Q: The target is D-amino peptidase from Pseudomonadota: MASLDQDIDAVCLVSYHSRASGRGILAHTINSFAFARLEINGQEFGEAGLYGALAGEYGVPIVMASGDDVFITENQALFAGTRFVQTKRATGQNSGISLSPPQACAAIRKAVAAALQPRAVQPFRLDGPFEIRIRAQTPALADLFCQWPTLRREESSAFAFLATSLEEAIQMINCLSAM

The starting minibinder is: DDDDDDELLTIRDSDGDIILEFVVRDDDDGDDVLVPFDDDDADAVASKLKFSDDGIYLILFKNLKTGRRLLILVPVN

Predicted structure:
Amino acid sequence: MASLDQDIDAVCLVSYHSRASGRGILAHTINSFAFARLEINGQEFGEAGLYGALAGEYGVPIVMASGDDVFITENQALFAGTRFVQTKRATGQNSGISLSPPQACAAIRKAVAAALQPRAVQPFRLDGPFEIRIRAQTPALADLFCQWPTLRREESSAFAFLATSLEEAIQMINCLSAM
Amino acid sequence: DDDDDDELLTIRDSDGDIILEFVVRDDDDGDDVLVPFDDDDADAVASKLKFSDDGIYLILFKNLKTGRRLLILVPVN
């Protein structure tokens, strides 16, 4: 997210997934092979919530977001004033009913073009400091991750760490995901 | 340079479905810019394409009339 320091006015989240515990199409949070659940200060987040809060740390609002119906339901409460575009309806984790590719592209293009017009939207901001709690998909993955001394084991598959900013938290999450 | 050098760039979701289409053109500075495929008003929108190491596709739109900068994030996983 280094691009946020380039004086960005707004962010669009295109083709995002529901959080890992959700029932949306291809539901996951960052790395579905490694992470079963991710929480910040006791609240569960998916990728959209995580990157939305990072943008909010820079004072940048989310003005448009697209995904399936489950994604939209999850994120409407987080992103007040955001223009949502539903392109799919989930019928199972790996199944859904989609707009045709031309219809989806047209709907997304129209919403992005509208997002280029100035509009008062409040950034989604979380107050720090942050406790990040992760449940790994397996106890063996949690064993691997908890070799780092800054991670605190909480359960057989769960661990936590502290961060002073979301940028710091996301850097750690990305490092763990790359293992 | 030849005006027929327009390239079509397609962005796909994780299902492989096309979600955005752009025409790639050079701007006045020689940088590549993205123009929406169905939008011939080239002085209203321009963009800079960037791929993040974090598996997120980054597209920077700039409204050439207002200077508004819009960052588009597309997950590629």

A: All structures and binding effects here are computed, and none has been tested experimentally.

Q: What do the binder substitutions F61→L and L73→I do?

A: The modelled interface improves, and both enter the parent sequence. In the binder's fourth strand, L61 meets target L116, whereas F61 met V112. In the fifth, I73 keeps its backbone hydrogen bonds to target C12 and V14, trading M1 and Y16 for Y51. Isoleucine generally suits strands, but either substitution could be responsible.

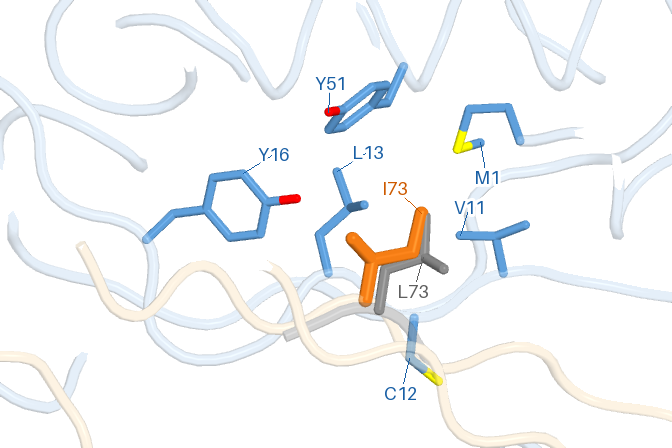
Binder L73→I near target V11, L13 and Y51, with the old side chain gray, the new one orange and target residues blue. In every panel, a dashed line is a polar contact in that particular model; the text follows the consensus of the predictions, so the two can differ.

Q: What about I19→V in the second strand and I56→R in the fourth?

A: The modelled interface deteriorates. V19 stays against target I108 and exchanges S15 for V14. R56 gives up isoleucine's nonpolar contact with target Y51 for a salt bridge to E47 and a hydrogen bond to the I30 backbone. These polar gains may not offset the pair's losses, which include binder contacts with target R109.

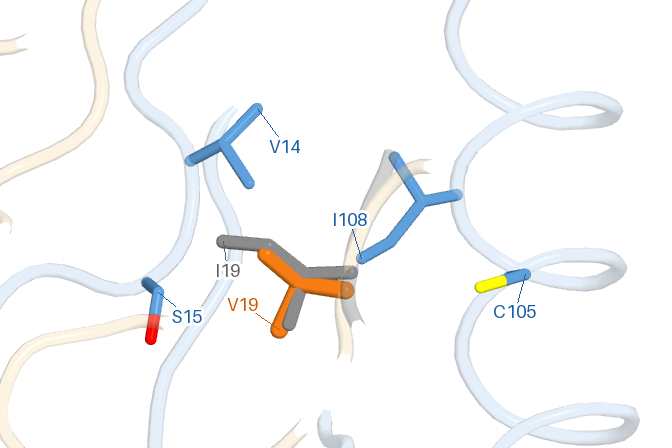
Binder I19→V beside target V14, S15 and I108.

Q: And L70→A with I73→Q, both in the fifth strand?

A: The modelled interface deteriorates sharply. Alanine lacks leucine's reach to target C12 and A115. Q73 hydrogen-bonds to target Y16 but leaves V11, L13 and Y51. The backbone pairing survives, so lost hydrophobic packing is a likely cause.

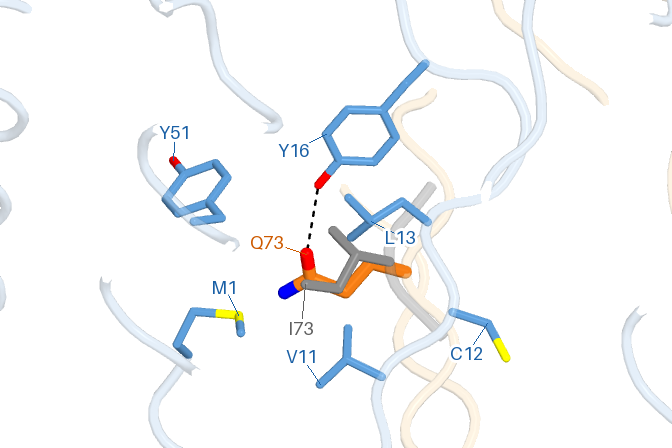
Binder I73→Q among target V11, L13, Y16 and Y51.

Q: How does S14→N, in a loop, fare with I72→Y, in the fifth strand?

A: There is a large deterioration in the modelled interface. N14 touches target H17 without serine's hydrogen bond. Y72 keeps target V14 but swaps V112 for C12, and its bulky, polar-tipped ring may fit this nonpolar patch poorly.

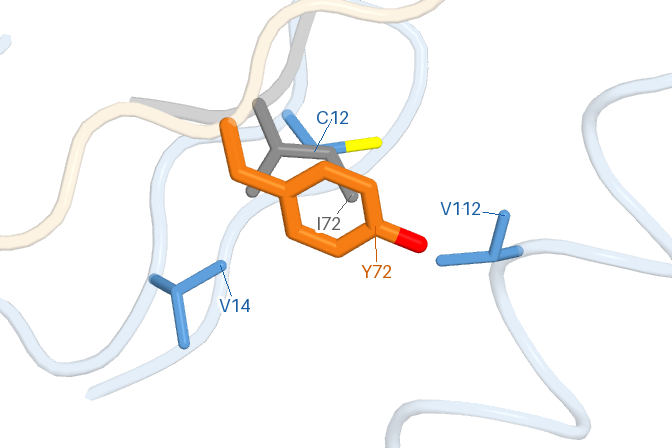
Binder I72→Y with target C12, V14 and V112.

Q: What follows from L58→F in the fourth strand and R68→E in the fifth?

A: The modelled interface deteriorates. Position 58 only grazes the target's N-terminus either way. R68 lay along target L116, Q117 and P118 and hydrogen-bonded to the A115 and Q117 backbone. Glutamate cannot donate those bonds, and its new salt bridge with target R119 apparently does not compensate.

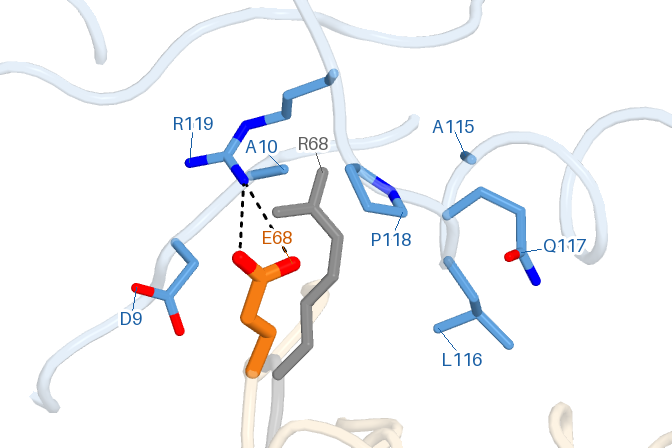
Binder R68→E near target D9, Q117 and R119.

Q: Suppose the substitutions are R68→L and I72→F?

A: The modelled interface deteriorates markedly. L68 still touches target D9 and P118 but, like glutamate, loses arginine's hydrogen bonds. F72 retains target V14 and V112 and adds C12, so the loss at 68 may dominate, though the ring could also crowd the site.

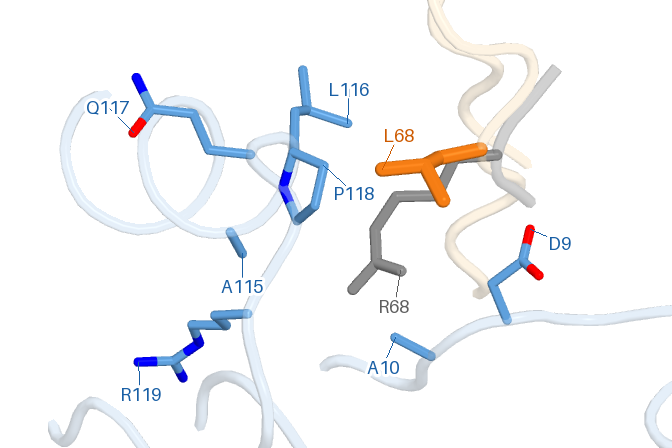
Binder R68→L with target D9, A115, Q117 and P118.

Q: What happens with L49→H, in the third strand, and L70→W?

A: The modelled interface deteriorates severely, and the binder cannot be placed reliably. L49 had no consistent target contact, while L70 nestled among target A10, C12, A115 and L116. Tryptophan may be too large there, or histidine may disturb the binder's fold.

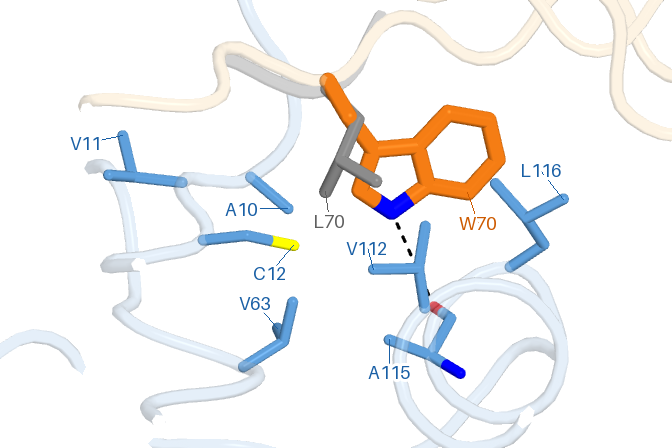
Binder L70→W with target A10, C12, A115 and L116.

Q: How about I19→V with the loop substitution F37→D?

A: The modelled interface is essentially unchanged, so the parent sequence stays. V19 again meets target V14, and binder D13 gains a hydrogen bond to S15. F37 covered target R109, V112, A113 and L116, whereas aspartate merely brushes R109. Gains and losses may cancel.

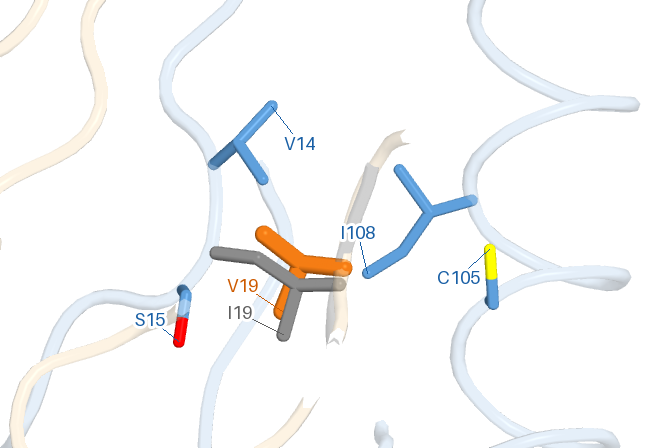
Binder I19→V near target V14, S15 and I108.

Q: And E21→W, in the second strand, with F37→R?

A: Here the modelled interface deteriorates. W21 rests against target C105 and R109, replacing a backbone hydrogen bond to R109. R37 makes such a bond but loses phenylalanine's packing along the helix, and its positive charge may be unwelcome beside R109.

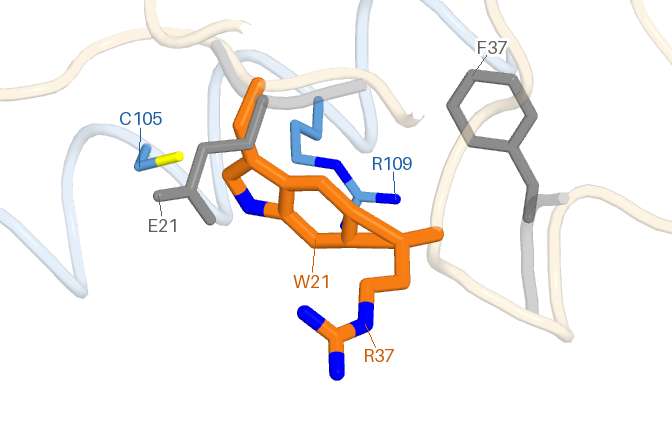
Binder F37→R and E21→W near target C105 and R109, with the old binder superimposed on the new pose.

Q: What do the loop substitutions S14→Q and N77→S do?

A: They leave the modelled interface about the same and are not kept. Q14 touches target H17 without serine's hydrogen bond, and position 77 still only skims target H28. That hydrogen bond seems dispensable, pointing to Y72 as the likelier problem in the earlier S14→N trial.

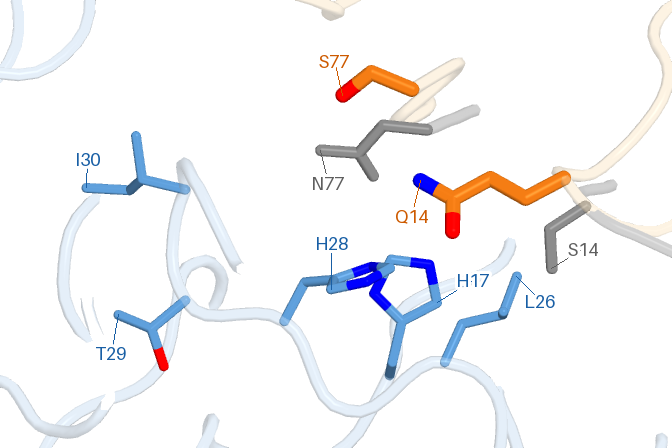
Binder S14→Q and N77→S with target H17 and H28.

Q: What about L20→M in the second strand and A44→K in the third?

A: The modelled interface deteriorates. M20 keeps target I108 and adds V14, but K44 loses alanine's contact with target L116. Neighboring binder D41 and A42 also lose hold of Q117 and A113, suggesting that a long, charged side chain unsettles this stretch.

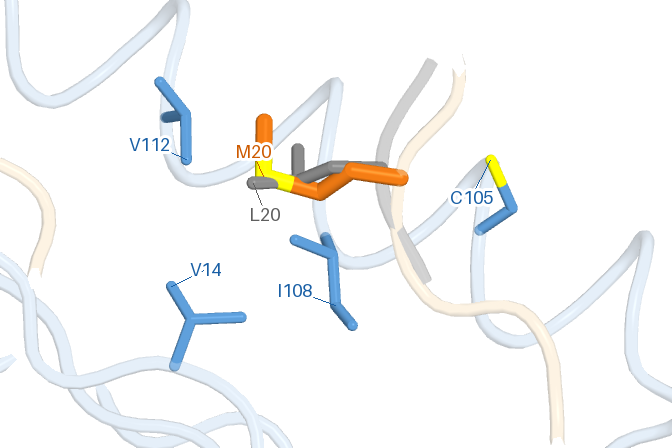
Binder L20→M beside target V14 and I108.

Q: How do F37→E and D54→I, both in loops, compare with the parent sequence?

A: With these, the modelled interface deteriorates. E37 surrenders the ring's helix packing and hardly reaches target R109. Position 54 shifts from faint contact with target T29 and I30 to faint contact with N174, so nothing evident replaces the loss.

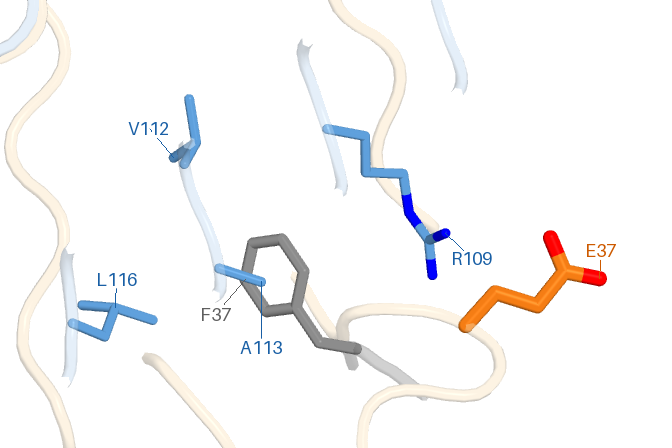
Binder F37→E with target R109, V112, A113 and L116.

Q: And the loop pair D17→E and N77→G?

A: The modelled interface deteriorates. E17 still touches target P101 but loses the salt bridge to K88, while position 77 remains marginal near H28. The charge is unchanged, so aspartate's shorter length may be what suits K88.

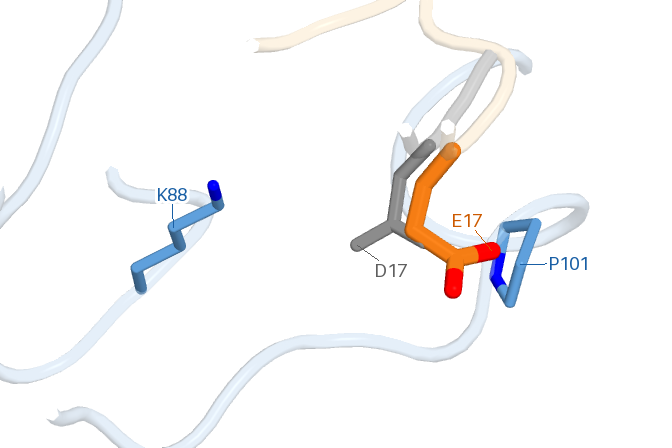
Binder D17→E with target K88 and P101.

Q: What comes of T66→L, in a loop, and L71→H, in the fifth strand?

A: A steep deterioration of the modelled interface, leaving no dependable binding arrangement. T66 only brushed target L116. L71 lay against target S3, L4 and I8 while pairing with the A10 and C12 backbone, so polar histidine in this central position is the stronger suspect.

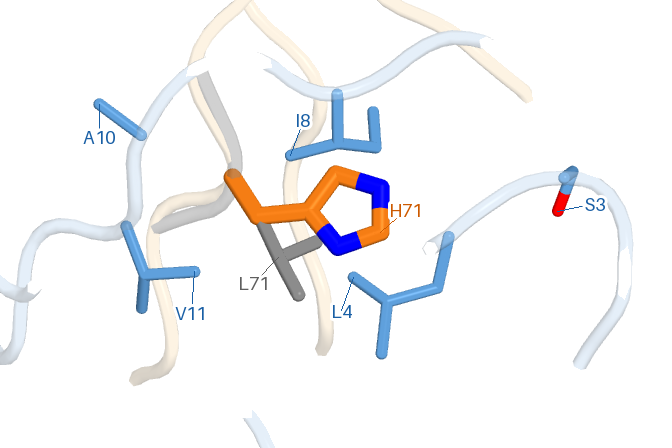
Binder L71→H with target S3, L4, I8 and A10.

Q: What about I19→V with the loop substitution D32→P?

A: The modelled interface improves, and both join the parent sequence. As before, V19 touches target V14 and I108, and binder D13 hydrogen-bonds to S15. Position 32 has no lasting target contact either way, and F37 loosens from R109 and A113. Proline may stiffen the loop, but the contacts alone do not explain the gain.

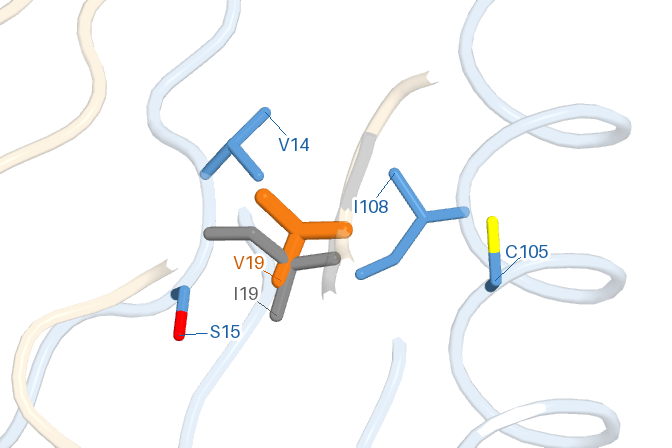
Binder I19→V with target V14, S15 and I108.

Q: And I18→S, in a loop, with F37→D?

A: The modelled interface improves, so both are kept. Position 18 stays at the fringe of target P101 and C105. F37 only grazed target R109 in this parent sequence, whereas D37 settles against it. Binder L34, V35 and D40 also engage R109, through packing, a backbone hydrogen bond and a salt bridge respectively. Aspartate may help here because the ring had already loosened, though serine could contribute.

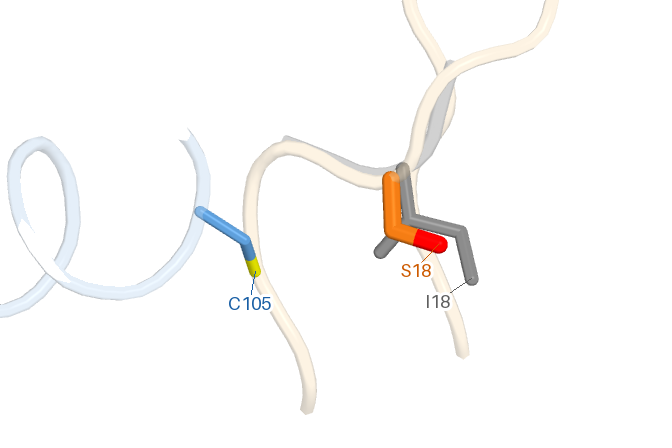
Binder I18→S near target C105.

Q: Which design is best overall?

A: The one carrying I18→S, I19→V, D32→P, F37→D, F61→L and L73→I. Its modelled interface is confidently predicted and greatly improved over the start: DDDDDDELLTIRDSDGDSVLEFVVRDDDDGDPVLVPDDDDDADAVASKLKFSDDGIYLILLKNLKTGRRLLIIVPVN

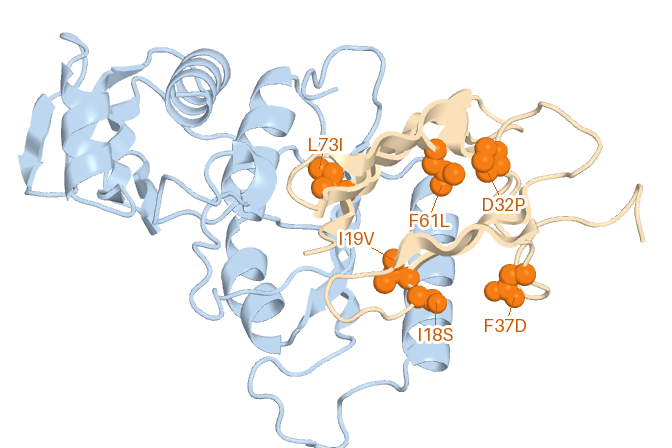
The final complex, with the target pale blue, the binder pale orange and side chains that differ from the start as orange spheres.

Q: What does this target want from a binder?

A: The predictions favor a strand, binder positions 69 to 73, whose backbone pairs with target D9, A10, C12 and V14. It carries medium-sized aliphatic side chains: L70 toward target A115 and L116, L71 toward L4 and I8, I72 toward V14 and V112, and I73 toward L13. Just before it, R68 hydrogen-bonds to the backbone at the end of the target's helix.

Around this core, they favor nonpolar V19 and L20 at target I108, and A44 and L61 at L116. Binder D13, D15 and D17 face target K88, while an acidic loop with D37 and D40 surrounds R109.

Designs fare worse with rings, polar groups or alanine in the core strand, without R68, with glutamate at 17, or with arginine or glutamate at 37. Because the substitutions came in pairs, these individual preferences remain inferences.